# Design review: a minibinder against LAMTOR3

The binder covered a surface of Ragulator complex protein LAMTOR3, from Thoracicalcarea, where a helical stretch, a loop and a β-strand lie together. The 67-residue starting design laid its first helix against the helical stretch and paired its third strand with the target's strand. All structures and outcomes here were computed, and none was measured experimentally.

Target sequence: MFECKSIPLLLCSILLLSSIFQHCHLYTALFQDAKKYLENILNGDHGVEGIAIHDKDGCCIVKVSTPACPESAMGVKYLSAFSVLSDQAAKMNMEKNKKIFHMYSKHQVVQFRLDPVILTVVAAASANTGYLSSLDVTLEPLLQRLQPLVRPH

Starting design: GLRELPIDSGAYQEAVANIREALIELAGDYDIEARLFEDEDGNKYLLFHLVNVETGEESYVILVFPN

Co-folded model of the target and the binder:
């Protein structure tokens, strides 16, 4: 609960505006760095067609893709399926599910549970699945830098 | 190698049935068969084999459970 009882209304407004401008600048820089980092992976000639990072509520933090990437593969439907599949798998008295692979005729999709985010990677069916499976490790430095964009308050 | 494990517990069968329903909502009209495997390191793999009922096209969804 936010309270500004000890601060004059005008000063509170000025402090709020300054905070908003500072956060907007920080977020813009983080988004640009993240997009560049992810674009380098797309350009790495490994068949990667799209990469998206979402929070636990399904809100997109950052997304990059090529025209080859089916838009639905990084959509809400896939995120909902990941949550259902992981929750049901826990009932099988197994360790928490960390990765789900979707192997389709023209594409692969790999989803990673990397609390507090979900990483989705879309690639050509011919892409090396082992390489795709390692991208959670490759992206760990980026995920650490994105934490201010994810954690509330 | 991989060895196949039975899915014969009631809790396992219920979870697999619920996952199967979620995959049908995601993928559409598919015949879906679930199989459970374990590798030498103890990692488990829950594999769903999806076969499109109209075209025969095959797809796989694999859940990985590290040891």
């Amino acid at each position: 609960m936010f309270e500004c009882k000890s601060i004059p209304l005008l000063l509170c407004s000025i402090l709020l505006l300054s905070s908003i401008f500072q956060h907007c600048h920080l977020y813009t820089a983080l988004f640009q760095d993240a997009k560049k980092y992810l674009e380098n992976i797309l350009n790495g000639d490994h068949g990667v067609e799209g990469i998206a990072i979402h929070d636990k509520d399904g809100c997109c933090i950052v997304k990059v893709s090529t025209p080859a990437c089916p838009e639905s593969a990084m959509g809400v439907k896939y995120l909902s399926a990941f949550s259902v599949l992981s929750d049901q798998a826990a009932k099988m008295n197994m360790e928490k599910n960390k990765k789900i692979f979707h192997m389709y005729s023209k594409h692969q999709v790999v989803q990673f549970r990397l609390d507090p985010v979900i990483l989705t990677v879309v690639a050509a069916a011919s892409a090396n699945t082992g390489y795709l499976s390692s991208l959670d490790v490759t992206l760990e430095p980026l995920l650490q830098r994105l934490q201010p964009l994810v954690r509330p308050h | 190698g991989l060895r196949e494990l039975p899915i014969d517990s009631g809790a396992y069968q219920e979870a697999v049935a619920n996952i199967r329903e979620a995959l049908i909502e995601l993928a559409g009209d598919y015949d879906i068969e679930a199989r459970l495997f374990e590798d030498e390191d103890g990692n488990k793999y829950l594999l769903f084999h999806l076969v499109n009922v109209e075209t025969g096209e095959e797809s796989y969804v694999i859940l990985v459970f590290p040891n």

Each step made one substitution in the running best and was compared with it.

## 1. p.Val61Leu

Binder Val61, in the third strand, rested against target His102. With leucine there, binding would probably be compromised, and valine stayed. The variant could not be placed reliably on the target, so contacts offered no explanation, although β-branched valine generally suits strands better.

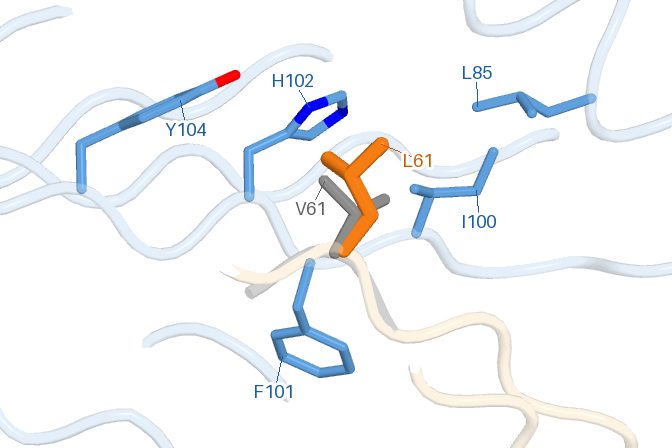
Binder p.Val61Leu, with the old side chain in gray, the new in orange, and target residues including Ile100, His102 and Tyr104 in blue. These views use one predicted model apiece and draw its polar contacts as dashes; the text counts only contacts that most of the models share.

## 2. p.Ala27Asn

Binder Ala27, in the first helix, had no consistent contact with the target. The asparagine variant was predicted to enhance affinity greatly and became the running best. Asn27 packed against target Tyr104 and hydrogen-bonded to it, while binder Glu57 stopped packing against target Ser105. The amide probably helped by reaching a partner that alanine could not.

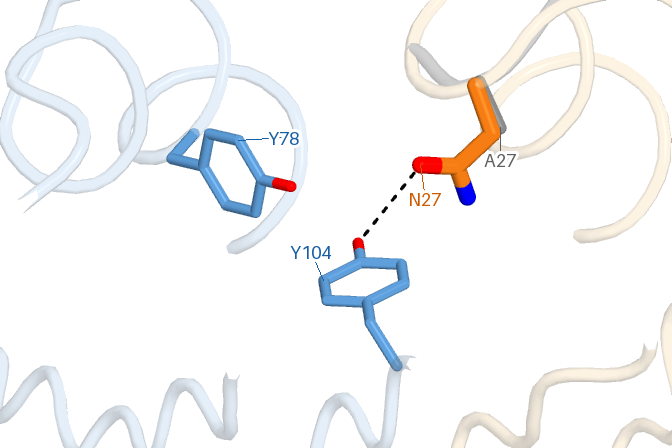
Binder p.Ala27Asn with target Tyr78 and Tyr104.

## 3. p.Glu57Asp

Binder Glu57, in the third strand, still hydrogen-bonded to target Ser105. Modelling aspartate suggested essentially unchanged binding, and glutamate was retained. The shorter side chain lost the bond, which implied that it had contributed little.

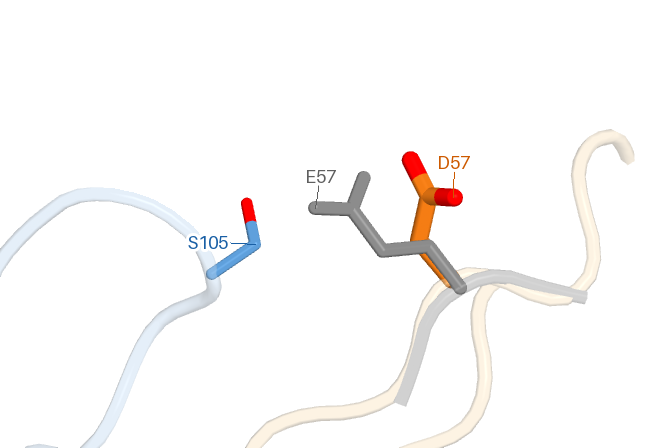
Binder p.Glu57Asp with target Ser105.

## 4. p.Leu63Arg

From the third strand, binder Leu63 touched target Leu85, Asn97 and Ile100. The predicted effect of arginine was strongly unfavorable for binding, and it was dropped. No dependable bound arrangement emerged, plausibly because a long, charged side chain fitted poorly in this largely nonpolar space.

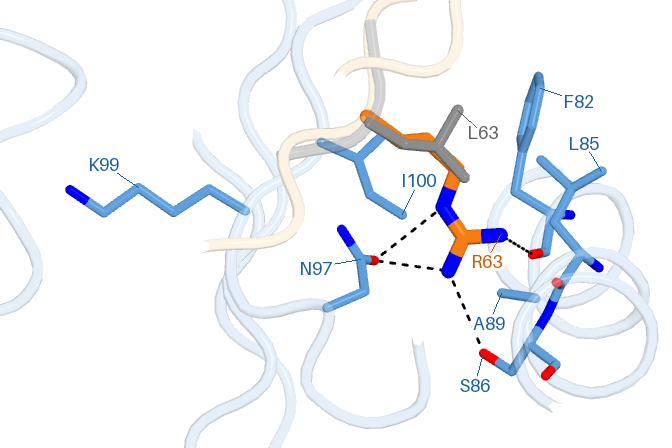
Binder p.Leu63Arg with target residues including Leu85, Ala89, Asn97 and Ile100.

## 5. p.Leu63Phe

The same leucine, bridging the target's helix and strand, was changed to phenylalanine. Binding would probably be severely compromised, so leucine stayed. Phe63 touched target Leu85, Ala89 and Ile100 but not Asn97, and binder Ala15 lost contact with target Gln88. Hydrophobicity alone was apparently not enough.

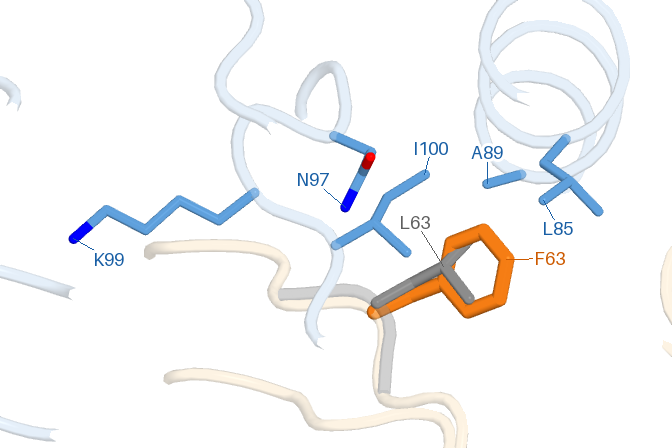
Binder p.Leu63Phe with target residues including Leu85, Ala89 and Ile100.

## 6. p.Leu63Trp

Tryptophan next replaced binder Leu63 beside target Leu85, Asn97 and Ile100. This variant was predicted to lower affinity sharply and was discarded. Trp63 kept those partners, binder Glu14 gained a salt bridge to target Lys91, and binder Phe65 reached target Met92. However, binder Tyr12 lost a hydrogen bond to that methionine's backbone. Arginine, phenylalanine and tryptophan are all larger than leucine, so limited room was a likely common cause.

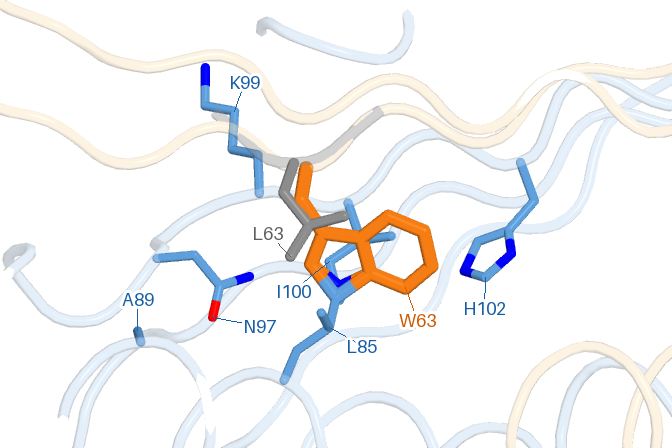
Binder p.Leu63Trp with target residues including Leu85, Asn97 and Ile100.

## 7. p.Leu26Ala

Binder Leu26, in the first helix, lay against target Lys77, Tyr78 and Ala81. Modelling alanine suggested far poorer binding, and leucine was kept. Ala26 only grazed target Lys77 and Ala81. Binder Tyr12 also lost its bond to the target Met92 backbone, and binder Leu63 parted from target Asn97. A methyl group probably left this patch underfilled.

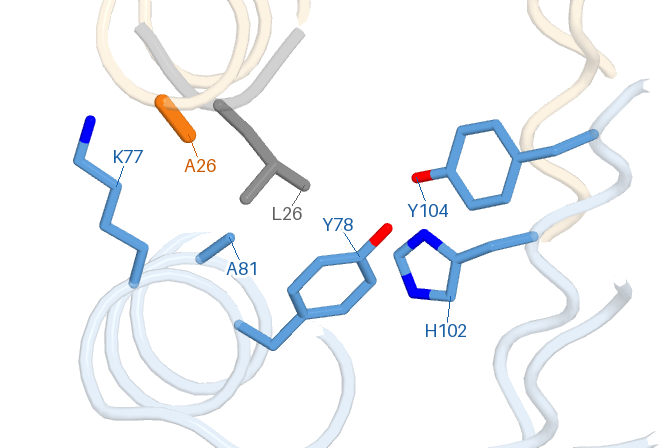
Binder p.Leu26Ala with target residues including Lys77, Tyr78 and Ala81.

## 8. p.Leu26Val

Valine then took the place of binder Leu26 on the same helical patch. Its computed effect was highly unfavorable for binding, and it was not adopted. Val26 still touched target Lys77, Tyr78 and Ala81, and binder Pro66 gained contact with target Lys96, so the contacts did not explain the loss. Valine's shorter reach and lower helix propensity may both have mattered.

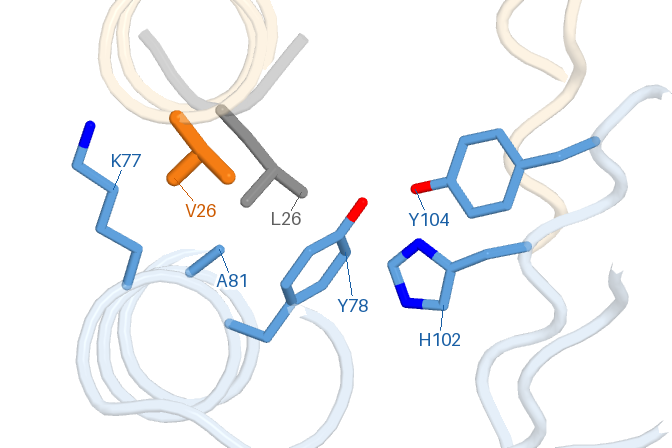
Binder p.Leu26Val with target residues including Lys77, Tyr78 and Ala81.

## 9. p.Asn18Ser

Binder Asn18, in the first helix, packed against target Gln88 and hydrogen-bonded to it. With serine, binding would be expected to weaken greatly, so asparagine remained. Ser18 touched that glutamine without the bond, and binder Ala15 lost contact with it. Serine was probably too short to replace the amide pairing.

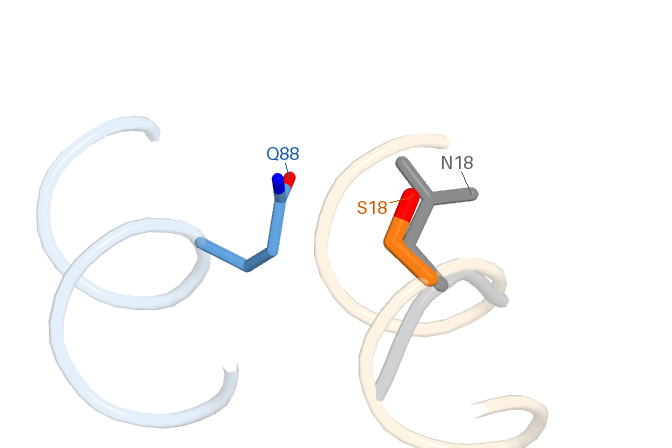
Binder p.Asn18Ser with target Gln88.

## 10. p.Tyr12Ala

Binder Tyr12, early in the first helix, leaned on target Met92 and hydrogen-bonded to its backbone. The alanine variant was predicted to enhance affinity and was carried forward. Ala12 kept the packing but lost the bond. Elsewhere, binder Leu23 reached target Leu85, and binder Val64 gained a backbone hydrogen bond with target Lys98. Removing the bulky ring may have let both helix and strand settle more closely.

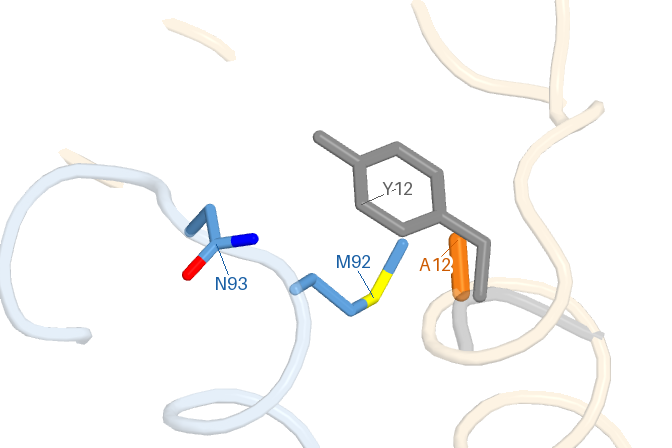
Binder p.Tyr12Ala with target Met92 and Asn93.

## 11. p.Val64Met

Binder Val64, in the third strand, hydrogen-bonded through its backbone to target Asn97, Lys98 and Lys99, and packed against Lys99 and Phe101. Modelling methionine suggested much the same binding, so valine stayed. Met64 lost contact with target Phe101, which binder Ile62 picked up. The backbone bonds all survived and probably mattered more than the side chain.

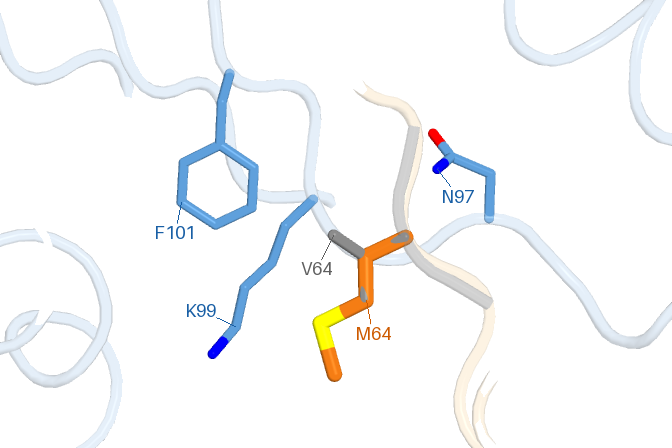
Binder p.Val64Met with target Asn97, Lys99 and Phe101.

## 12. p.Ile19Glu

Binder Ile19, midway along the first helix, sat against target Leu85 and Gln88. Glutamate was computed to be very unfavorable for binding and was set aside. Glu19 kept only the leucine contact, and binder Ala12, Ala15 and Val16 all lost target Met92. New contacts, including a salt bridge from binder Glu25 to target Lys77, did not compensate. A charge beside nonpolar target Leu85 probably shifted the helix.

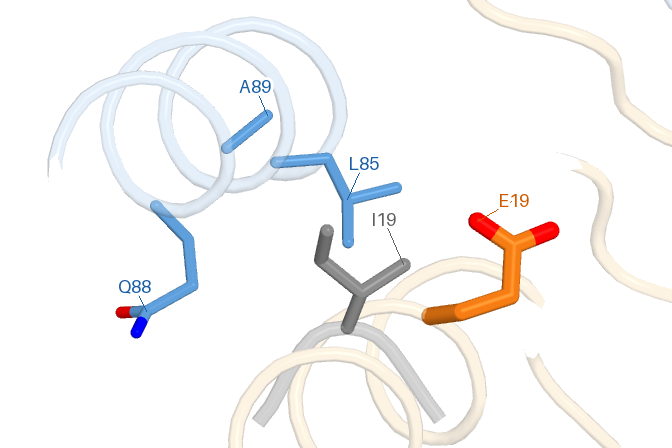
Binder p.Ile19Glu with target Leu85, Gln88 and Ala89.

## 13. p.Tyr30Ser

Binder Tyr30, in the first strand, made no lasting contact with the target. With serine there, binding would be expected to improve, and this variant became the running best. Ser30 made no lasting contact either, so the interface did not explain the gain. An effect on the binder's own fold was possible.

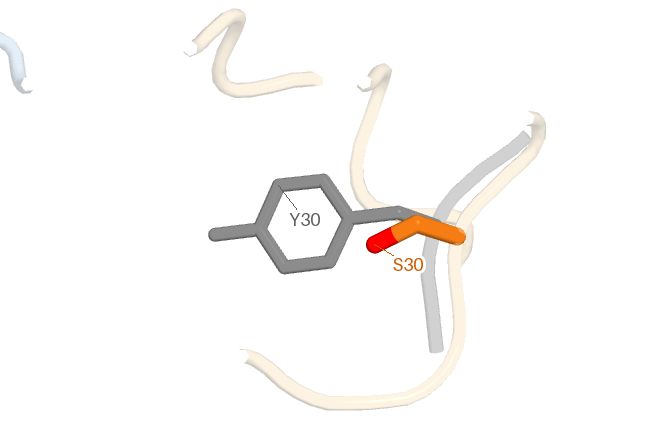
Binder p.Tyr30Ser, with no target residue near enough to be drawn.

## 14. p.Leu23Phe

Binder Leu23, in the first helix, touched target Leu85. The phenylalanine variant was predicted to lower affinity and was not kept. Phe23 preserved that contact and binder Phe65 reached target Lys96, but binder Leu26 lost target Ala81. The larger ring may have disturbed packing one helical turn away.

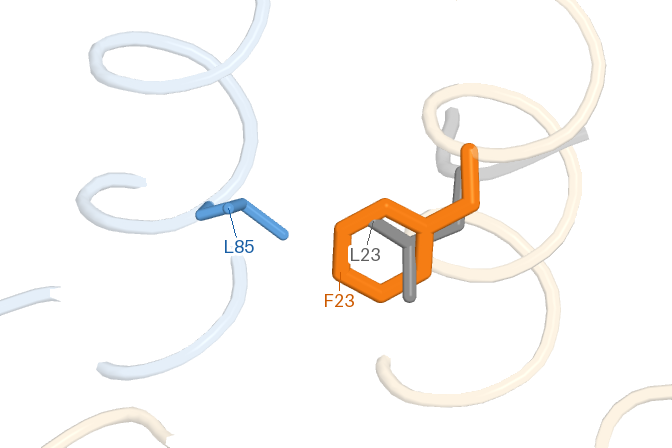
Binder p.Leu23Phe with target Leu85.

## 15. p.Ala11Val

Binder Ala11, early in the first helix, only brushed target Lys91. Modelling valine suggested little change in binding, and alanine was retained. Val11 packed more fully against the lysine, but contact with a flexible side chain at the rim apparently added little.

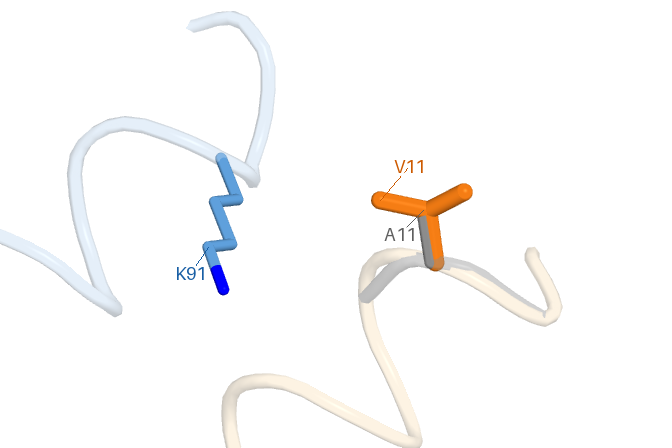
Binder p.Ala11Val with target Lys91.

## 16. p.Val64Thr

Binder Val64, paired with the target strand and touching its Lys99 and Phe101, was changed to threonine. The predicted effect was roughly neutral for binding, and valine remained. Thr64 kept every contact and added a hydrogen bond to the target Lys99 backbone. As with methionine, the preserved backbone pairing seemed to count most.

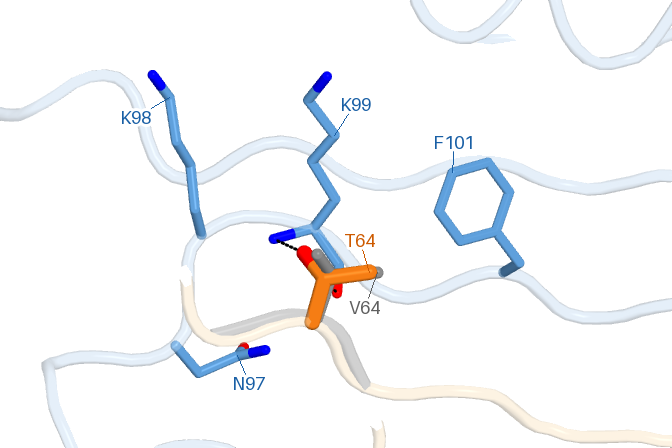
Binder p.Val64Thr with target Asn97, Lys98, Lys99 and Phe101.

## The overall best and the target's preferences

The best design carried p.Tyr12Ala/p.Ala27Asn/p.Tyr30Ser. It ranked far above the start in the predictions, with a confidently modelled interface.

Final design: GLRELPIDSGAAQEAVANIREALIELNGDSDIEARLFEDEDGNKYLLFHLVNVETGEESYVILVFPN

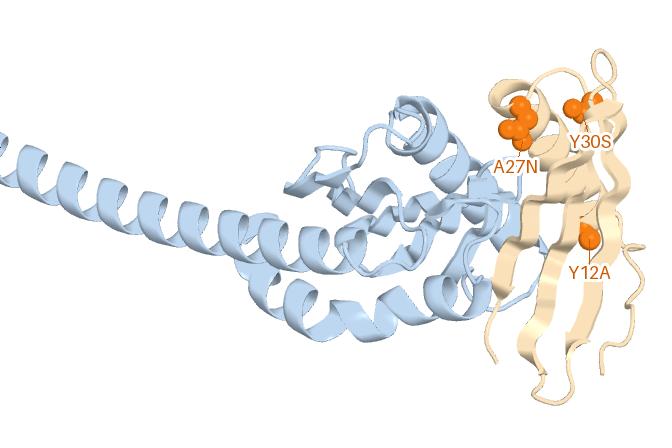
The final complex, with the target in pale blue, the binder in pale orange, and side chains that differ from the start as orange spheres.

The predictions favored a binder that covered the target's helical face while pairing its own residues 60, 62 and 64 with the target backbone between Lys98 and Met103. Aliphatic binder side chains of the right size appeared to carry the packing: Ile19, Leu23 and Leu63 around target Leu85, Leu26 against target Lys77, Tyr78 and Ala81, and Val61 against target His102. Asparagine was favored at binder positions 18 and 27, hydrogen-bonding to target Gln88 and Tyr104 respectively. Small residues were preferred to tyrosine at binder positions 12 and 30, while positions 11, 57 and 64 tolerated the substitutions tried.

The predictions disfavored charge at binder positions 19 and 63, aromatic bulk at 23 and 63, shorter side chains at 18 and 26, and leucine at 61.